Interviewer: The target is a bacterial DUF5615 domain-containing protein, possibly just one domain of it: MKLLLDQNLSHKLIAILESEYPGSRHVRDLQLSRADDDTVWDFAAKNGFAIVSKDADFLNRSLLKWHPPKVIQLCLGNCTTSRIREVLLKERDAIDDFFSRPEESVLILE

The starting nanobody, numbered sequentially rather than by an antibody scheme, is: QVQLVETGGGLVQAGGSLRLSCATSGFTIRHRILGWYRQAPGKERELVASIPNPRNTNYADSVKGRFTISRDNAKNTISLEMNSLKPDDTAVYYCNILTGKYTAPTNWGQGTQVTVSS

Predicted complex (target, then binder):
């Protein structure tokens, strides 16, 4: 599964995550850094991405609209890029299970 | 094998307090958004509180300031502390995962009856 990283996450995560989440992109790489949430949402749905975000904006949108796209909500507080990588790798099995379940639209990582 | 068991309901006078508990088995709550719903006779089930994570809770306007939702991921449980209860809070209370507006959960427990007398 490929990830679309929201503006509030470091663009540097893409290179770090390449082997585990191939095809993942950052909104900056797609010229979506200034796009509203509807535009990012629609792009992710159309192109087969799950959105990864620290803000509740996409979480709240998922509760209203469901998937696609699926949302991975990071609840890590003020954290480093290295901590985010660590969590995405540590929780790989939970993420894979989440992607396989049509009845779930949001995964919370903390 | 997914089971949700609600406890802690009962008969209480207006102004009283109750604490509901929900034990879950067959899945872990750690990565999921959970909530408490209630259903009064002849009405649709409604969401009254949700807890995406320990620092972020949401409440229906009718219970805000009176109810407190909490979770214990290690015990695989969620709770609802209800204070200043009113007759209008009378309902069967259920816990479940929080789903989208157009997708209802399918694995409901028996619920726990809360009856608030005037």
């Amino acid at each position: 599964m490929k990830l679309l990283l929201d503006q509030n996450l470091s663009h540097k995560l893409i290179a770090i995550l390449e082997s585990e989440y191939p095809g993942s992109r950052h909104v900056r790489d797609l010229q979506l850094s200034r796009a509203d949430d509807d535009t990012v949402w629609d792009f992710a749905a159309k192109n087969g991405f799950a959105i990864v975000s620290k803000d509740a904006d996409f979480l709240n949108r998922s509760l209203l609209k469901w998937h696609p796209p699926k949302v991975i909500q990071l609840c890590l507080g003020n954290c480093t890029t290295s901590r985010i990588r660590e969590v995405l790798l540590k929780e790989r099995d939970a993420i894979d299970d989440f992607f396989s379940r049509p009845e779930e639209s949001v995964l919370i990582l903390e | 094998q997914v089971q949700l068991v609600e406890t802690g309901g009962g008969l209480v006078q207006a102004g009283g307090s109750l604490r509901l508990s929900c034990a879950t088995s067959g899945f872990t709550i750690r990565h999921r958004i959970l909530g408490w719903y209630r259903q009064a006779p002849g009405k649709e089930r409604e969401l009254v509180a949700s807890i995406p994570n320990p620092r972020n809770t949401n409440y229906a306007d009718s219970v805000k300031g009176r109810f407190t939702i909490s979770r214990d991921n290690a015990k695989n449980t969620i709770s609802l502390e209800m204070n200043s209860l009113k007759p209008d809070d009378t309902a069967v209370y259920y816990c479940n995962i929080l789903t989208g507006k157009y997708t209802a959960p399918t694995n409901w427990g028996q619920g726990t009856q809360v009856t608030v007398s005037s």

Designer: All structures and changes in binding here are predictions from a computational model, not measurements.

Interviewer: The first trial puts proline in place of Ala104, in the binder's CDR3. What happens?

Designer: Predicted affinity is about the same, so the starting design remains the baseline. Proline restricts the backbone, but neither version settles into a reliable position on the target, leaving no contacts to compare.

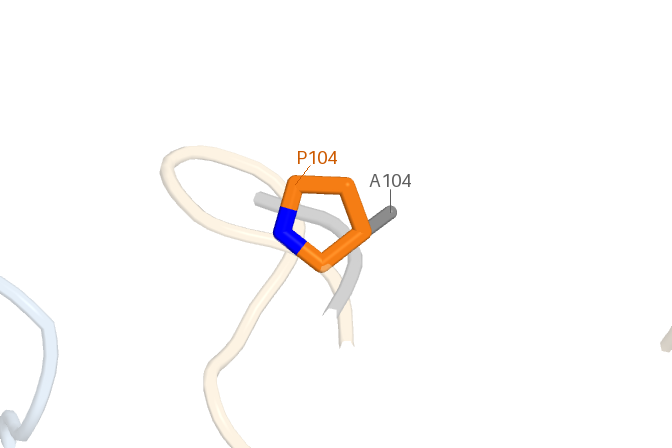
Proline in place of Ala104, with no target residue near enough to draw; close-ups show the old side chain in gray, the new in orange and target residues in blue. Dashes in these pictures mark polar contacts in a single prediction; the discussion ignores those that don't recur across predictions.

Interviewer: What about phenylalanine in place of Arg30, in CDR1?

Designer: It underperforms in silico and is dropped. An aromatic ring replaces a positive charge, but with both poses uncertain, no particular contact can be blamed.

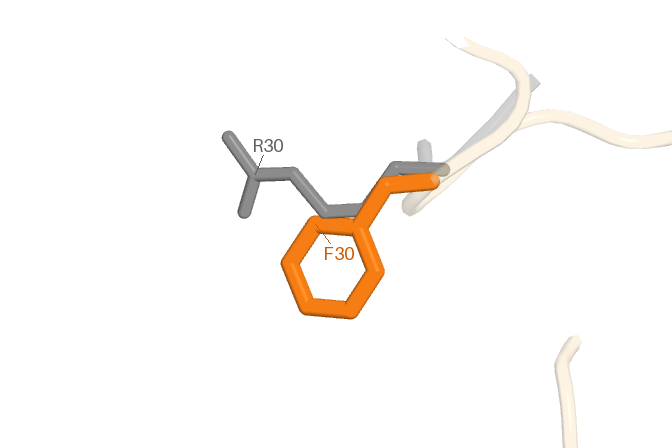
Phenylalanine in place of Arg30, with the old binder laid onto the new pose and no target residue near enough to draw.

Interviewer: And glycine in place of Thr103, in CDR3?

Designer: That is expected to make little difference, and the baseline stays. The binder's placement is still unresolved. Since removing the side chain costs so little, the threonine probably contributes little here.

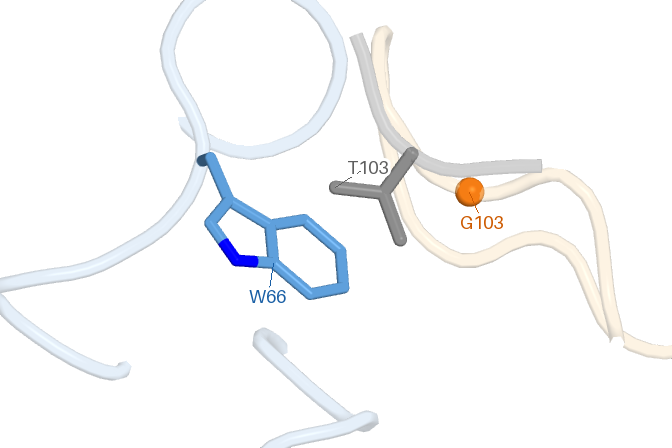
Glycine in place of Thr103, shown with the target's Trp66.

Interviewer: How does arginine in place of Thr103 fare?

Designer: It outperforms in silico and becomes the baseline. The model now places the binder with confidence, with its Arg103 lying against the target's Trp66. Arginine's long chain and flat, charged tip suit an aromatic face, which may be what threonine and glycine cannot offer.

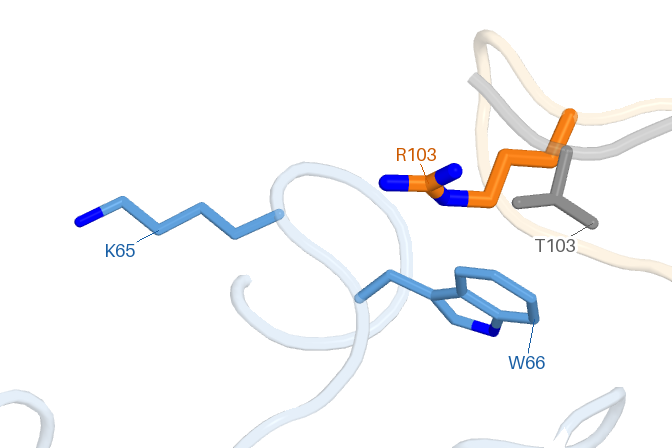
Arginine in place of Thr103, shown with the target's Lys65 and Trp66.

Interviewer: Next is tyrosine in place of Arg30, in CDR1.

Designer: Predicted affinity is lower, so the arginine stays. In the baseline it forms a salt bridge with the target's Glu91, while with tyrosine the pose becomes uncertain. Both aromatic replacements do worse, which suggests that the positive charge matters here.

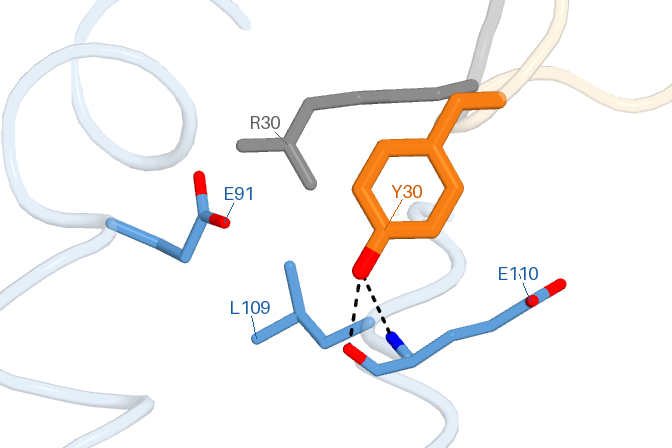
Tyrosine in place of Arg30, shown with the target's Glu91, Leu109 and Glu110.

Interviewer: What does arginine in place of Ile97 do in CDR3?

Designer: It comes out about level in silico and is not kept. The isoleucine only grazes the target's Glu103 and Glu104. Arginine makes salt bridges with both, but also comes close to the target's positively charged Arg101. Repulsion, along with the cost of pulling charges out of water, may cancel the attraction.

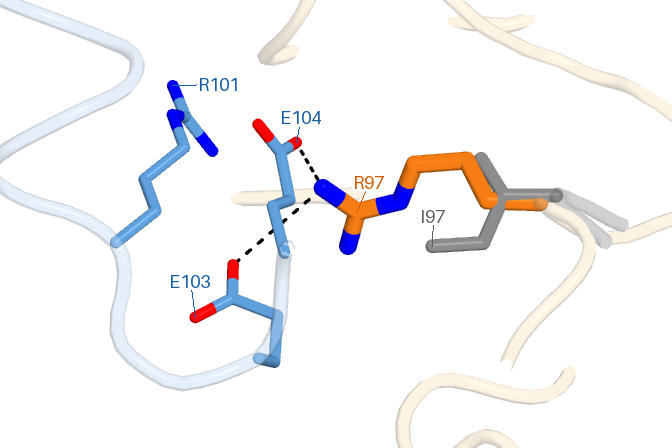
Arginine in place of Ile97, shown with the target's Arg101, Glu103 and Glu104.

Interviewer: And glutamine in place of Thr99, also in CDR3?

Designer: This mutation is expected to hurt, and the baseline is unchanged. Threonine just brushes the target's Glu103, and with glutamine the model has no dependable pose. Such a faint starting contact does not explain the loss.

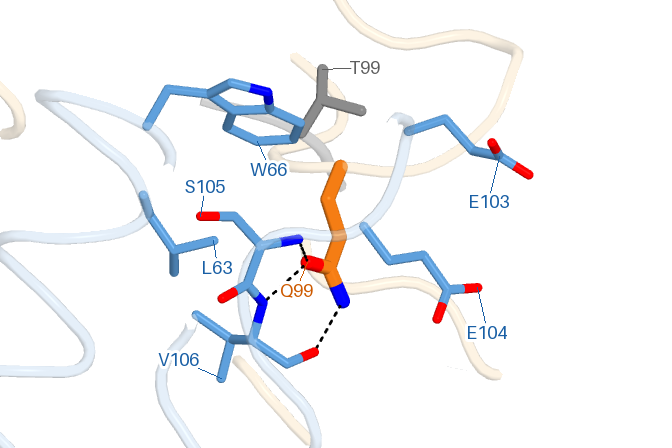
Glutamine in place of Thr99, shown with the target's Leu63, Trp66, Glu103, Glu104, Ser105 and Val106.

Interviewer: What comes of leucine in place of Lys101, in the same loop?

Designer: Predicted affinity is far higher, making this the new baseline. The lysine's backbone hydrogen-bonds to the backbone of the target's Leu63. Leucine keeps that bond and adds side-chain packing against the target's Leu63 and Leu64. A nonpolar side chain likely suits this greasy stretch of helix much better than a charged one. The gain comes even though the binder's Pro54 loses contact with the target's Glu110.

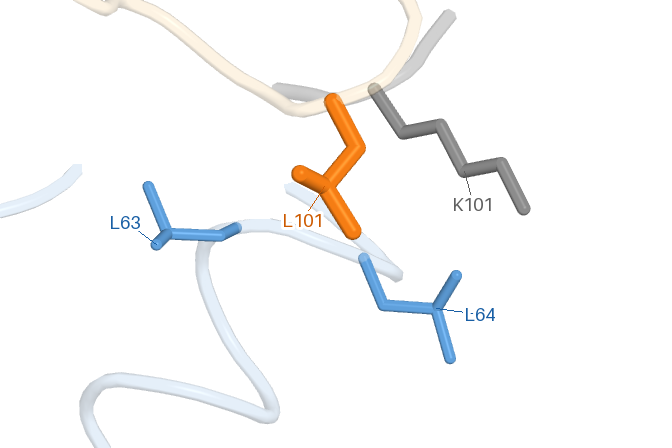
Leucine in place of Lys101, shown with the target's Leu63 and Leu64.

Interviewer: Suppose the binder now takes threonine in place of Arg103, restoring the original residue.

Designer: It underperforms in silico by a wide margin, so arginine stays. Both residues pack against the target's Trp66, but with threonine the binder's Leu101 stops packing on the target's Leu63. Simply touching the tryptophan is evidently not enough. Arginine may cover the ring better and help hold CDR3 where the leucine can reach its partner.

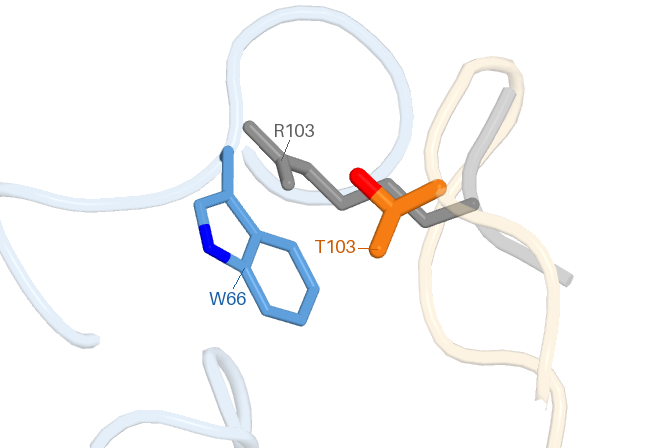
Threonine in place of Arg103, shown with the target's Trp66.

Interviewer: What about asparagine in place of Arg32, in CDR1?

Designer: That is expected to hurt badly, and it is discarded. Arginine forms a salt bridge with the target's Glu104, despite sitting near the target's Arg101. Asparagine is shorter and neutral, and with it the binder's placement becomes unreliable. The salt bridge may be one of the anchors of this pose.

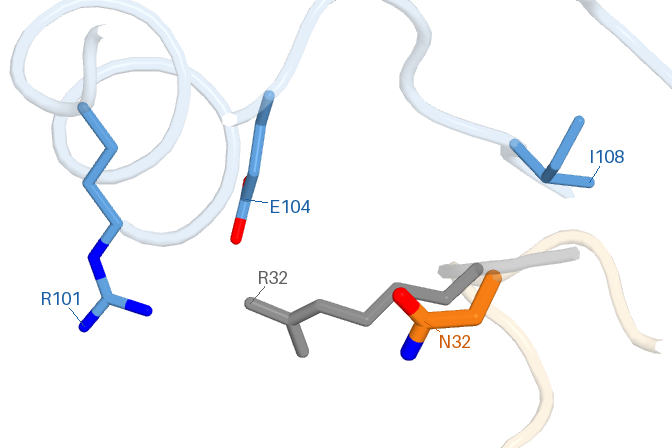
Asparagine in place of Arg32, shown with the target's Arg101, Glu104 and Ile108.

Interviewer: In CDR2, how does leucine in place of Pro52 do?

Designer: Predicted affinity rises, and the leucine is carried forward. Proline makes only glancing contact with the target's Leu59 and Ile108, whereas leucine packs against Ile108, on a strand. Its longer nonpolar side chain probably fills that space better. Elsewhere, the binder's Arg32 gains a salt bridge with the target's Asp97, and the binder's Asn53 comes away from the target's Cys75, so the effect may not be purely local.

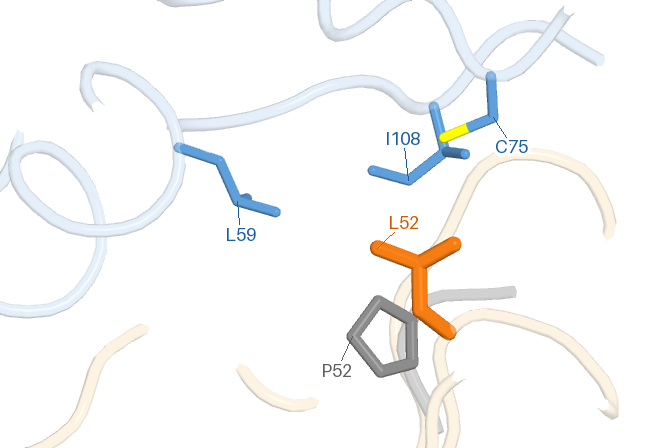
Leucine in place of Pro52, shown with the target's Leu59, Cys75 and Ile108.

Interviewer: And tyrosine in place of Thr99, in CDR3?

Designer: This one outperforms in silico and joins the baseline. By now the threonine rests against the target's Trp66. Tyrosine lies against the target's Glu103 and Glu104 instead. Glutamates have nonpolar carbons behind their charged tips, and a broad ring may cover these in a way that threonine and glutamine do not.

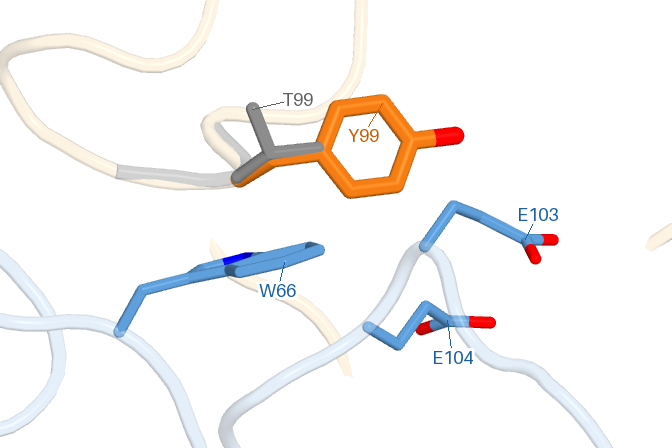
Tyrosine in place of Thr99, shown with the target's Trp66, Glu103 and Glu104.

Interviewer: What happens with valine in place of Ile29, in CDR1?

Designer: It is expected to help, and it is kept. Neither residue makes steady contact with the target, so the effect looks indirect. The backbone of the binder's Gly26 gains a hydrogen bond to the target's Arg101, and the binder's framework residue Arg71 gains a salt bridge with the target's Glu110. Meanwhile, the binder's His31 loses a hydrogen bond to the backbone of the target's Ile108. The smaller side chain may let CDR1 settle differently.

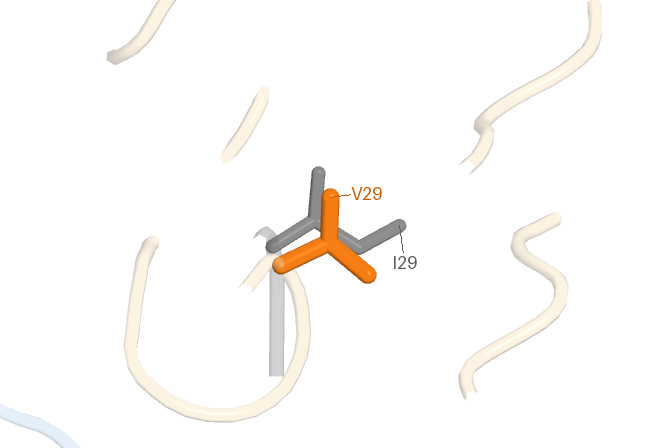
Valine in place of Ile29, with no target residue near enough to draw.

Interviewer: How about asparagine in place of Tyr99, in CDR3?

Designer: Predicted affinity falls, so tyrosine remains. The ring's packing on the target's Glu103 and Glu104 gives way to hydrogen bonds, one to the backbone of Glu103 and another from the asparagine's own backbone to the target's Ser105. The binder's Ile33 also loses its packing on the target's Leu63. Hydrogen bonds must compete with water, and these apparently do not repay the lost packing. Like glutamine, this amide is no improvement.

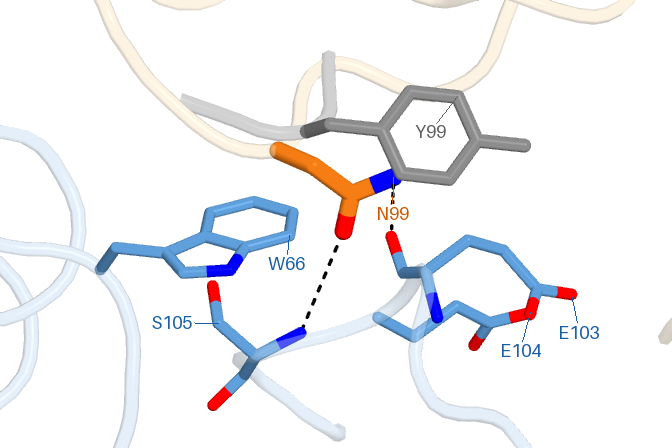
Asparagine in place of Tyr99, shown with the target's Trp66, Glu103, Glu104 and Ser105.

Interviewer: What does tyrosine in place of Arg32 do in CDR1?

Designer: It underperforms heavily in silico and is set aside. Arginine makes salt bridges with the target's Asp97 and Glu104 and also packs on Glu104. Tyrosine still packs there, hydrogen-bonds to Glu104 and touches the target's Leu107, but cannot form salt bridges. The binder's His31 gains a hydrogen bond to the target's Glu91, while the binder's Ile33 loses contact with the target's Ile108. With both neutral replacements doing far worse, the charge seems worth keeping, even beside the target's Arg101.

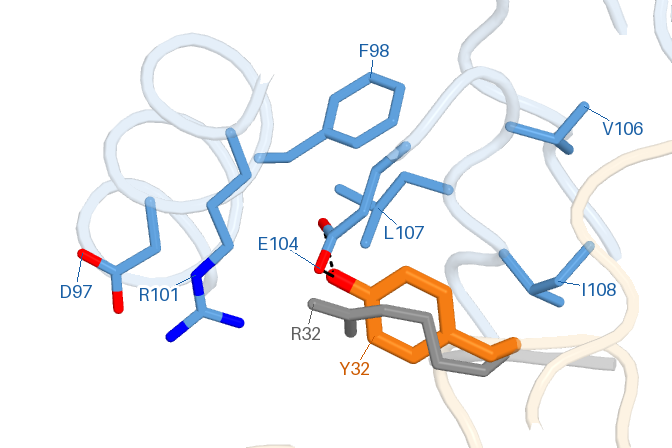
Tyrosine in place of Arg32, shown with the target's Asp97, Phe98, Arg101, Glu104, Val106, Leu107 and Ile108.

Interviewer: And proline in place of Ile33, next door?

Designer: That is expected to hurt, so the baseline stands. Isoleucine packs on the target's Leu63 and Ile108, while proline meets the target's Val106 instead. CDR2 changes partners too: the binder's Leu52 moves from Ile108 to Leu63, and its Asn53 and Pro54 pick up the target's Cys75 and Glu110. Proline is compact and constrains the backbone, so it probably cannot span the hydrophobic patch, and the new contacts do not compensate.

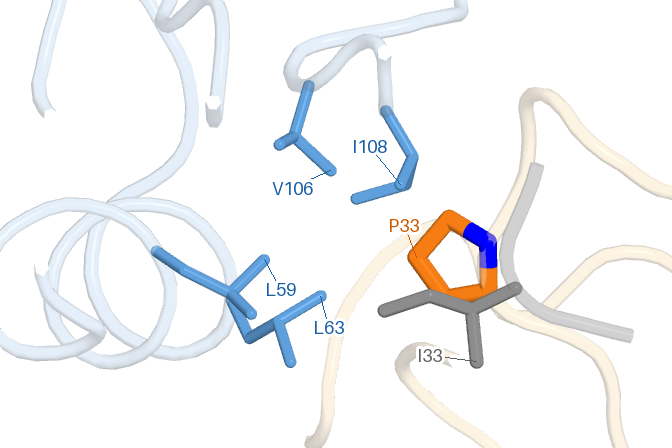
Proline in place of Ile33, shown with the target's Leu59, Leu63, Val106 and Ile108.

Interviewer: Which design is best overall?

Designer: The one with valine in place of Ile29, leucine in place of Pro52, tyrosine in place of Thr99, leucine in place of Lys101 and arginine in place of Thr103. Its predicted affinity is far higher than the starting design's, and its interface is modelled with confidence.

Its sequence is: QVQLVETGGGLVQAGGSLRLSCATSGFTVRHRILGWYRQAPGKERELVASILNPRNTNYADSVKGRFTISRDNAKNTISLEMNSLKPDDTAVYYCNILYGLYRAPTNWGQGTQVTVSS

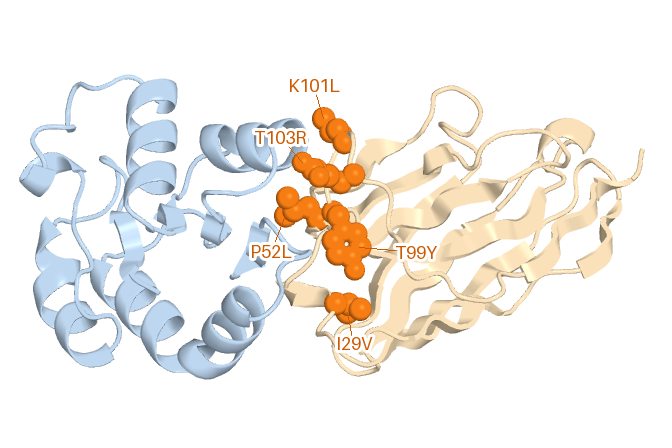
The whole final complex, with the target in pale blue, the binder in pale orange and side chains that differ from the start as orange spheres.

Interviewer: So what does this target want from a binder?

Designer: The predictions favor nonpolar side chains on its hydrophobic patch. The binder's Leu101 covers the target's Leu63 and Leu64, its Ile33 spans Leu63 and Ile108, and its Leu52 adds packing on Ile108. The binder's His31 lies on the target's Leu107 and pairs backbone to backbone with Ile108.

Around that patch, they favor arginines facing acidic residues: the binder's Arg30 with the target's Glu91, and its Arg32 with Asp97 and Glu104. The binder's Arg71 also pairs with the target's Glu110, though no trial tests it directly. In CDR3, they favor arginine at 103 against the target's Trp66, and tyrosine at 99 over the target's Glu103 and Glu104. Valine at binder position 29 appears to help indirectly.

They disfavor aromatics at binder position 30, neutral replacements at 32, proline at 33, amides at 99, lysine at 101 and small residues at 103. Extra polar contacts alone are not enough: arginine at 97 adds salt bridges near a like charge for no predicted gain, and trading packing for hydrogen bonds at 99 lowers predicted affinity.